# Fitting a nanobody to an ABC transporter domain-containing protein

How can a binder cover exposed aromatic and aliphatic side chains while accommodating the charged groups and backbone atoms among them? This site on an ABC transporter domain-containing protein poses that problem for a nanobody. All structures and binding effects described here are computed predictions, not laboratory measurements.

Target sequence: MSVLAAEHLHLTFPKQIVPVLQDINLKIAEGSLTVILGESGCGKTTLLNILAGFQAPSLGRITLDHEVVTAPDARRAVVFQDHALLPWLNVSENIGFALQLKGLKAQEIQQQVDAILKIVGLSHVAQANIWELSGGMKQRVGIARALISHAAFILLDEPFAALDAFTRETMQQLVLDLWIEQNKSFFLITHEIEEALLLSNQLVLMTARPGKIVETLKLDFADRYNQGESIRAIKSDPKFIQLREQLFERLRVQKQAGHEVAV

Starting nanobody: DVQLVESGGGLVQAGGSLGLSCAASGTSDDNNFMGWYRQAPGKQREMVATSSSDRSAFYADSAKGRFTISRDNAKNTVYLQMNSLKPEDTAVYYCNYYGVLPNGQFPAYWGQGTQVTVSS

This is the structural model for those sequences.
């Protein structure tokens, strides 16, 4: 059973007095849905980058299966907020890019790309240019690229922030379906409260100045979806609504106390 | 950490020329893409030109024939020569770096941006 963990993470940039992250401790179990909820500027993206191995912490460490890791590897894949799609490549070429670099034969790459396109519902746009895609379709390509790497841990950096409400819900359902069907661990950062409640069995609240974990909640809404309950029924449940209002008030108080941090 | 240091930019009259330069430091990737994107007020950021480490070049339709991307791999520096500039080329121009990591991922890194203003 794989575990990705942050142990006593600190980060202070050389020009700053206030740490970006202070004493972050977090365990992400295999097969889990972990969500970080916090305001913009609280260090969510920095934490994701450290977990991914793109950024070294000032103190502390990242472990994978209790072994210290300091760099990116094949066990972790990131879905970036800005999609990080290569606009000179079409959809299929973007998804299969890492396999091409590993030297797999073209037919083998195409077989894997076609299978992943089916899973994310993009077979009909396999040859499309990136600029022809909606924001939701671009995010599906980013997710497909992460899936084709066969990583156990998929890290998503505010993946749906720029999407309209209906498209966002469709993409949230895709994440839940992938979690159920592909047996992947998901780690997602967001500032959207309903998204955090829906997409987590471990919800982590962060504050800013410095970025700290202030609470961790265990939730079962994703498990209820897995058991057949609709997203609409879950969002209408008084327990869901009560938690949403409680979290809204907590974030409102944090924003008033913490002041906006220029970046 | 990857850092991108941009130079160039400024005010130029329509029909004029301008050169941009961007140096990447903190990189260890043999395979990478360096290039230029731009963002006009109220519009989304769009690719202008990109160069791979093997010096293949890719251009947006709006840049073809007027802009030339080149690079110096020894200095990890990319250059954008912009000729026959038009007022619609006015935008903030961002240097971009994609390093191809051993795990096959390529996170994006961005410069601070430099303003290019083309007056009529």
């Amino acid at each position: 059973m794989s575990v990705l963990a942050a142990e006593h993470l600190h980060l202070t940039f050389p020009k700053q007095i206030v740490p970006v992250l202070q004493d972050i401790n977090l365990k992400i179990a295999e097969g889990s849905l972990t969500v970080i909820l916090g305001e913009s500027g609280c260090g969510k993206t920095t934490l994701l980058n450290i977990l991914a191995g793109f950024q070294a912490p000032s103190l502390g460490r990242i472990t994978l299966d209790h072994e210290v890791v300091t760099a990116p590897d094949a066990r972790r894949a990131v879905v970036f907020q800005d999609h990080a799609l290569l606009p000179w490549l079409n959809v299929s070429e973007n998804i299969g890019f890492a396999l091409q670099l590993k030297g797999l034969k073209a037919q083998e790459i195409q077989q894997q790309v076609d299978a992943i396109l089916k899973i994310v519902g993009l077979s009909h746009v396999a040859q499309a240019n990136i600029w022809e895609l909606s924001g939701g379709m671009k995010q599906r390509v980013g997710i497909a690229r992460a899936l084709i790497s066969h990583a156990a841990f998929i890290l998503l950096d505010e993946p749906f922030a720029a999407l309209d409400a209906f498209t966002r819900e469709t993409m949230q359902q895709l994440v839940l379906d992938l979690w159920i069907e592909q047996n992947k661990s998901f780690f997602l950062i967001t500032h959207e409260i309903e998204e955090a409640l829906l997409l987590s069995n471990q919800l982590v609240l962060m504050t800013a100045r410095p970025g700290k974990i202030v609470e961790t909640l265990k939730l079962d809404f994703a498990d209820r979806y897995n058991q057949g309950e609709s997203i609409r029924a879950i969002k209408s449940d008084p327990k869901f609504i009560q938690l949403r209002e409680q979290l809204f008030e907590r974030l409102r108080v944090q924003k008033q106390a913490g002041h906006e941090v220029a970046v | 950490d990857v850092q991108l240091v941009e130079s160039g930019g400024g005010l130029v009259q329509a029909g004029g020329s301008l050169g941009l330069s961007c140096a990447a430091s903190g990189t260890s990737d043999d395979n990478n893409f360096m290039g230029w994107y731009r963002q006009a007020p109220g519009k989304q950021r769009e690719m202008v030109a990109t160069s791979s480490s093997d010096r293949s070049a890719f251009y947006a339709d709006s840049a073809k024939g007027r802009f030339t991307i080149s690079r110096d791999n020894a200095k990890n520096t990319v250059y954008l020569q912009m000729n026959s500039l038009k007022p619609e080329d006015t935008a903030v121009y961002y240097c971009n770096y994609y390093g191809v990591l051993p795990n096959g991922q390529f996170p994006a890194y961005w410069g601070q941006g430099t303003q290019v203003t083309v007056s009529s």

Numbering is sequential along each chain and follows no antibody scheme. Every replacement is in the binder, and each variant is compared with the parent sequence, the best design up to that point.

## V100R/L101I

What happens when CDR3 receives V100R/L101I?

Result: The variant ranks far lower and is dropped. In the parent sequence, binder V100 rests against target F97 and L101, while the binder's own L101 meets target F54 and P72. The variant cannot be placed reliably. A charge beside nonpolar residues may be costly, but isoleucine's different branching could also matter.

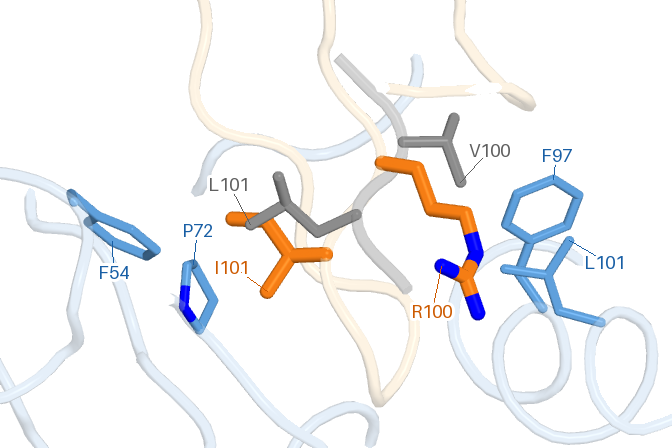
V100R/L101I is shown near target F54, P72, F97 and L101, with old side chains gray, new ones orange and target residues blue. Only one of the repeated predictions is pictured each time, with dashes for its possible hydrogen bonds; only those that persist from model to model count as bonds in the text.

## N31F/F33W

How does N31F/F33W in CDR1 fare?

Result: The pair is predicted to be beneficial and enters the parent sequence. Binder N31 has no consistent partner, whereas F31 reaches target F97 and L101. W33 keeps phenylalanine's contacts with target W88 and F97 and adds L86. Broader nonpolar coverage plausibly outweighs the contacts lost at binder V100 and P107, although neither replacement can be credited alone.

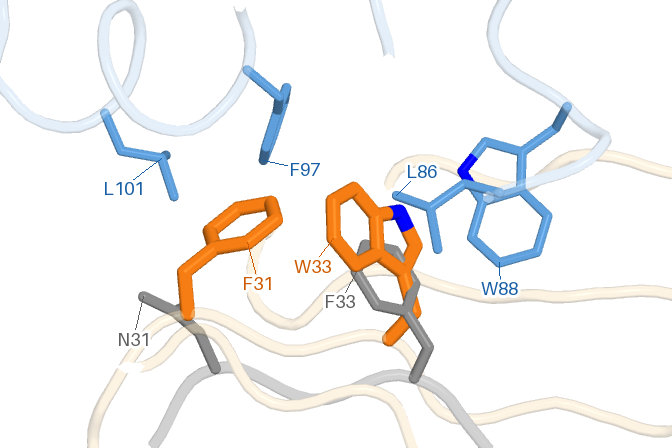
N31F/F33W appears with target L86, W88, F97 and L101.

## F106S

What does F106S do in CDR3?

Result: It is expected to reduce affinity, so F106 stays. The ring lies against target L86, F97 and R145, while serine only grazes A84, L86 and R145. A small hydroxyl-bearing side chain probably leaves this space underfilled.

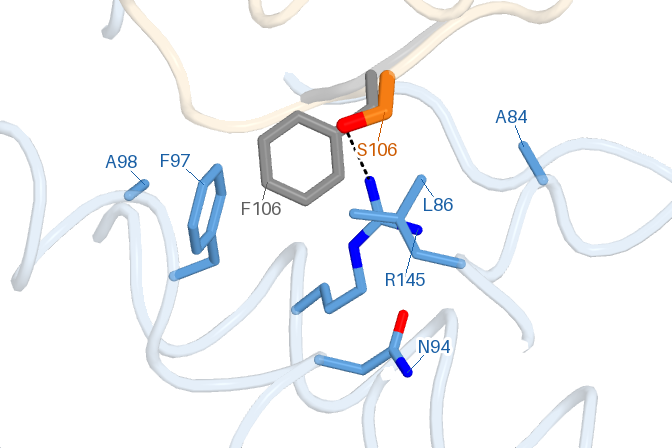
F106S is drawn among target residues including L86, F97 and R145.

## T50R/Y98V

How does T50R/Y98V, spanning CDR2 and CDR3, compare?

Result: It ranks far lower and is discarded. Binder T50 normally touches target W88, and Y98 covers target A84, L86 and W88, but the variant yields no dependable binding geometry. Either arginine's bulk and charge or valine's short reach could be responsible.

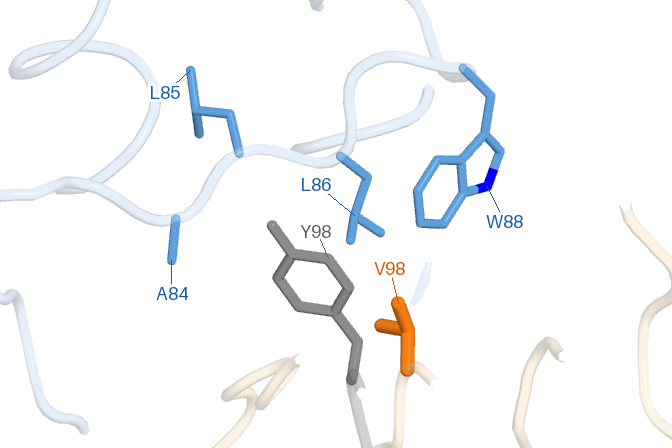
Y98V is shown beside target A84, L85, L86 and W88.

## W33L/Y98M

What follows when W33L/Y98M exchanges rings for nonaromatic side chains?

Result: The combination is predicted to be strongly deleterious, and the parent sequence stands. Both original rings contact target L86 and W88, and no convincing complex emerges without them. Losing their broad surfaces together may undermine the fit, though their separate roles are unresolved.

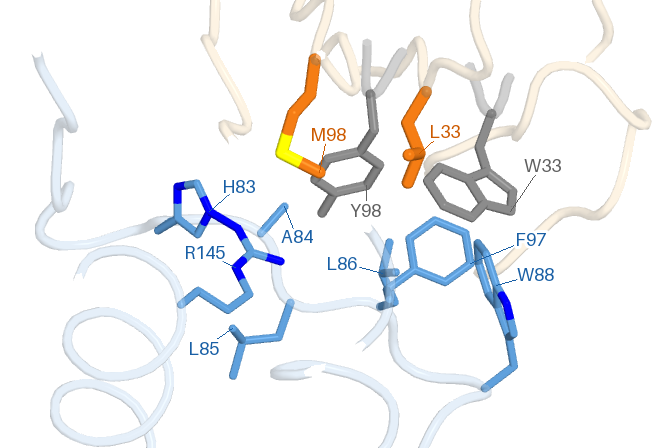
W33L/Y98M appears near target residues including A84, L86, W88 and F97.

## T50Y

What is the effect of T50Y in CDR2?

Result: The variant is predicted to bind worse, so threonine remains. Both side chains touch target W88, and the contacts alone do not explain the difference. Tyrosine may be too bulky here.

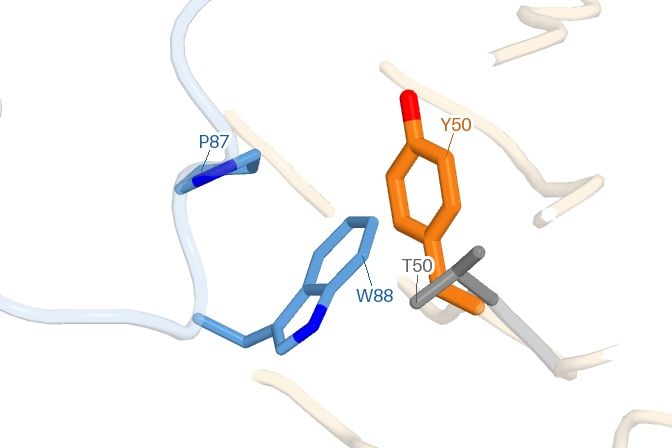
T50Y is drawn with target P87 and W88.

## P107L

How does CDR3 respond to P107L?

Result: This replacement is expected to enhance affinity and is carried forward. Leucine retains proline's contact with target F80. Elsewhere, binder Y37, P102 and N103 gain contacts with target P87, P72 and S149, respectively, while binder F106 loses target R145. Releasing proline's backbone constraint may let the loop settle differently.

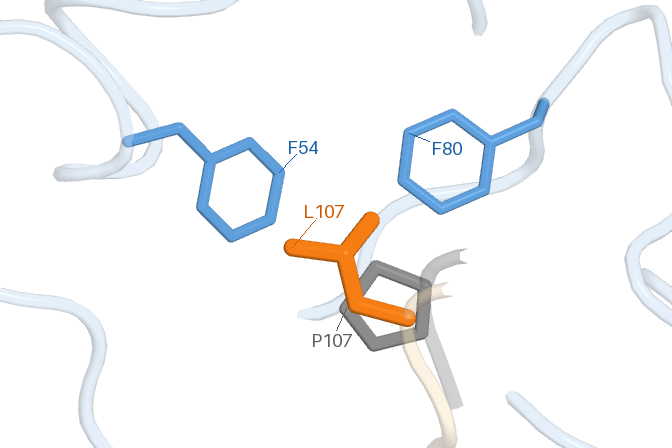
P107L is shown alongside target F54 and F80.

## A108F

What comes of enlarging a CDR3 side chain through A108F?

Result: The variant ranks lower and is set aside. Alanine has no stable target contact, whereas phenylalanine reaches target D82 and A84. Other contacts shift, with binder Y37 leaving target P87 and binder P102 leaving target P72 and D73. The ring may gain its place by disturbing the wider fit.

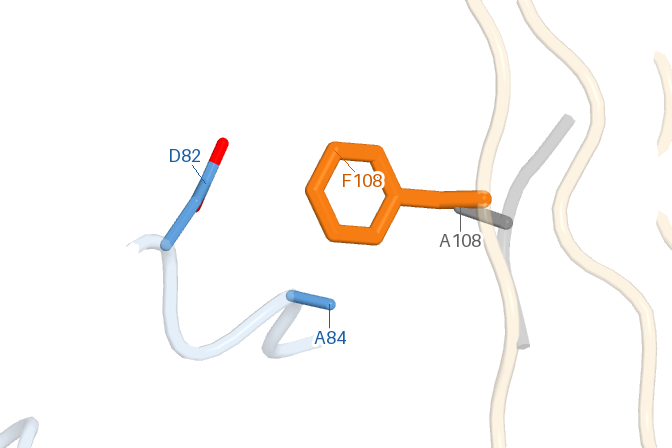
A108F appears next to target D82 and A84.

## F58H/P102S

Where does F58H/P102S, in CDR2 and CDR3, rank?

Result: It ranks higher and becomes the parent sequence. Histidine preserves the contact with target W88. Serine gives up proline's contacts with target P72 and D73 and only brushes target K102. Amid other gains and losses, binder N103 switches its hydrogen bond from the backbone of target R76 to that of D73. A more flexible loop might help, but the replacements are not tested separately.

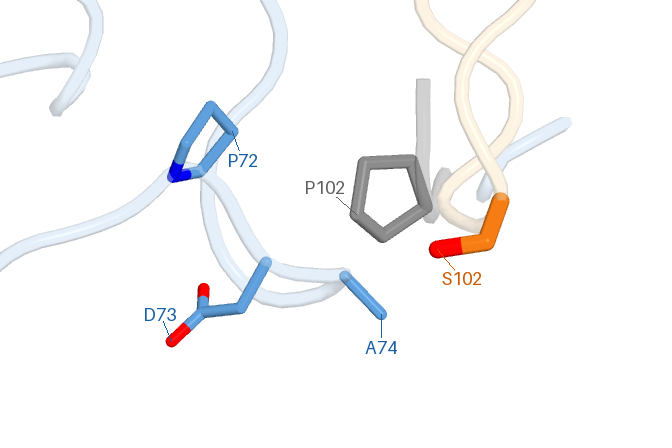
P102S is drawn near target P72, D73 and A74.

## F106P/A108F

What does F106P/A108F do to the design?

Result: Predicted binding is much worse, and neither replacement is kept. Position 106 trades target L86 and F97 for F80 while retaining R145, and position 108 adds target F80 to A84. Binder Y98 also loses target W88. New hydrogen bonds form elsewhere but apparently cannot offset the lost nonpolar packing.

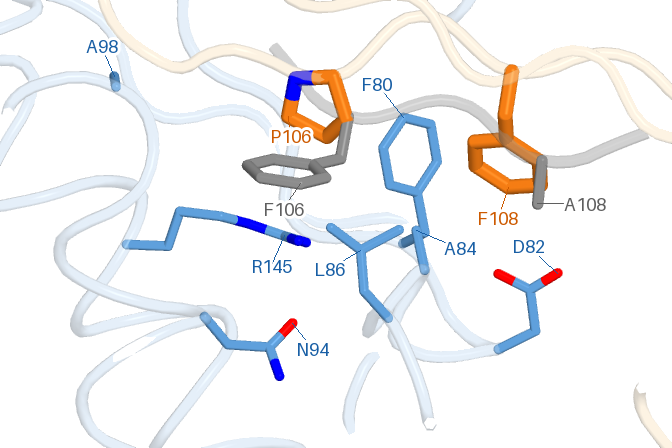
F106P/A108F is shown with target residues including F80, A84, L86 and R145.

## H58Y/Y98I

How does H58Y/Y98I compare with the parent sequence?

Result: The pair is predicted to be roughly neutral and is not adopted. Y58 still meets target W88, while I98 keeps target A84 and L86 but loses W88. A ring at position 98 therefore seems dispensable, at least alongside Y58.

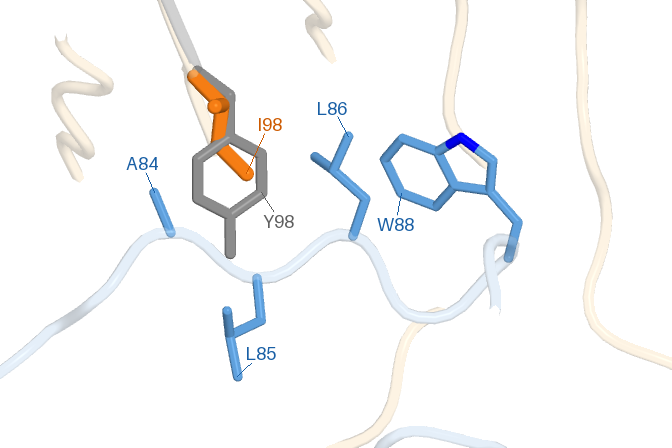
Y98I appears beside target A84, L85, L86 and W88.

## W33Y/F106P

What happens with W33Y/F106P?

Result: Affinity is expected to fall sharply, so the parent sequence is retained. Position 33 still touches target W88, and position 106 still meets target L86, F97 and R145, leaving the drop unexplained by local contacts. Binder F31, Y37 and M47 lose contacts, which may reflect a broader shift.

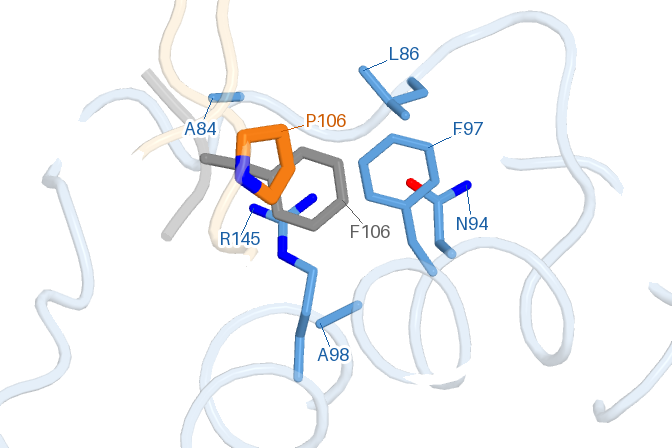
F106P is drawn amid target residues including L86, F97 and R145.

## T50M/G104F

How does the design respond to T50M/G104F?

Result: The variant ranks far lower and is not kept. Methionine maintains contact with target W88. Glycine only skims target A98, whereas phenylalanine presses against A98 and K102, and binder N103 loses its hydrogen bond to the target D73 backbone. Crowding at either position, or the loss of glycine's flexibility, could contribute.

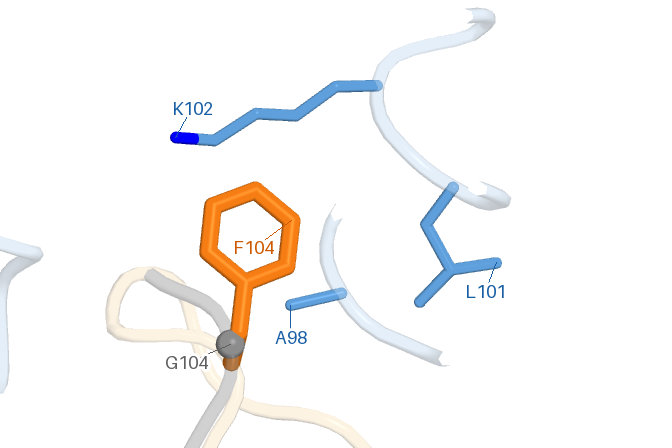
G104F is shown near target A98, L101 and K102.

## A108F with H58 and S102 in place

What does A108F alone do in the present parent sequence?

Result: It is predicted to be strongly deleterious, and alanine stays. The ring extends contact from target A84 to F80 and D82. However, binder Y98 loses target W88, while binder Q105 leaves target F54 and moves its hydrogen bond from the target V78 backbone to that of R76. Bulk here again appears to displace other interactions.

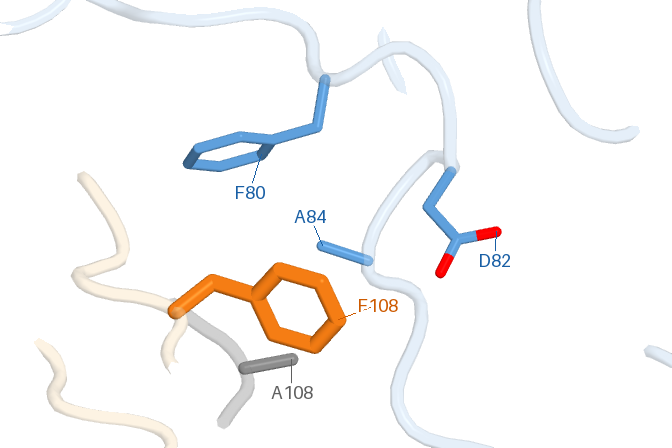
A108F appears with target F80, D82 and A84.

## What this target wants from a binder

The best design carries N31F/F33W/F58H/P102S/P107L. It ranks far higher than the starting nanobody, and its interface is modelled with confidence.

Final sequence: DVQLVESGGGLVQAGGSLGLSCAASGTSDDFNWMGWYRQAPGKQREMVATSSSDRSAHYADSAKGRFTISRDNAKNTVYLQMNSLKPEDTAVYYCNYYGVLSNGQFLAYWGQGTQVTVSS

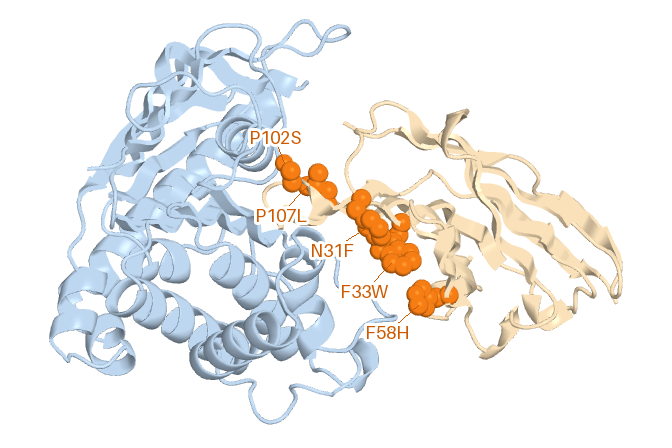
The whole final complex shows the target in pale blue and the binder in pale orange, with side chains that differ from the start as orange spheres.

The predictions favor broad nonpolar coverage. Binder W33, M47, T50, H58 and Y98 surround target W88, while binder F31, V100 and F106 cover target F97. Aromatic residues are favored at 31 and 33 as a pair, and phenylalanine at 106. Position 58 accepts several rings, and 98 tolerates isoleucine in the company of Y58.

In CDR3, the favored design sets leucines 101 and 107 against the target patch of F54, P72 and F80. It has serine at 102, and its N103 and Q105 amides hydrogen-bond to the target backbone at D73 and V78.

The predictions disfavor serine at 106, tyrosine at 50 and phenylalanine at 108. Paired replacements also suggest caution with proline at 106, other large residues at 50 or 104, charge at 100, and removing the rings at 33 and 98 together. Added bulk appears useful only where the surrounding interface can accommodate it.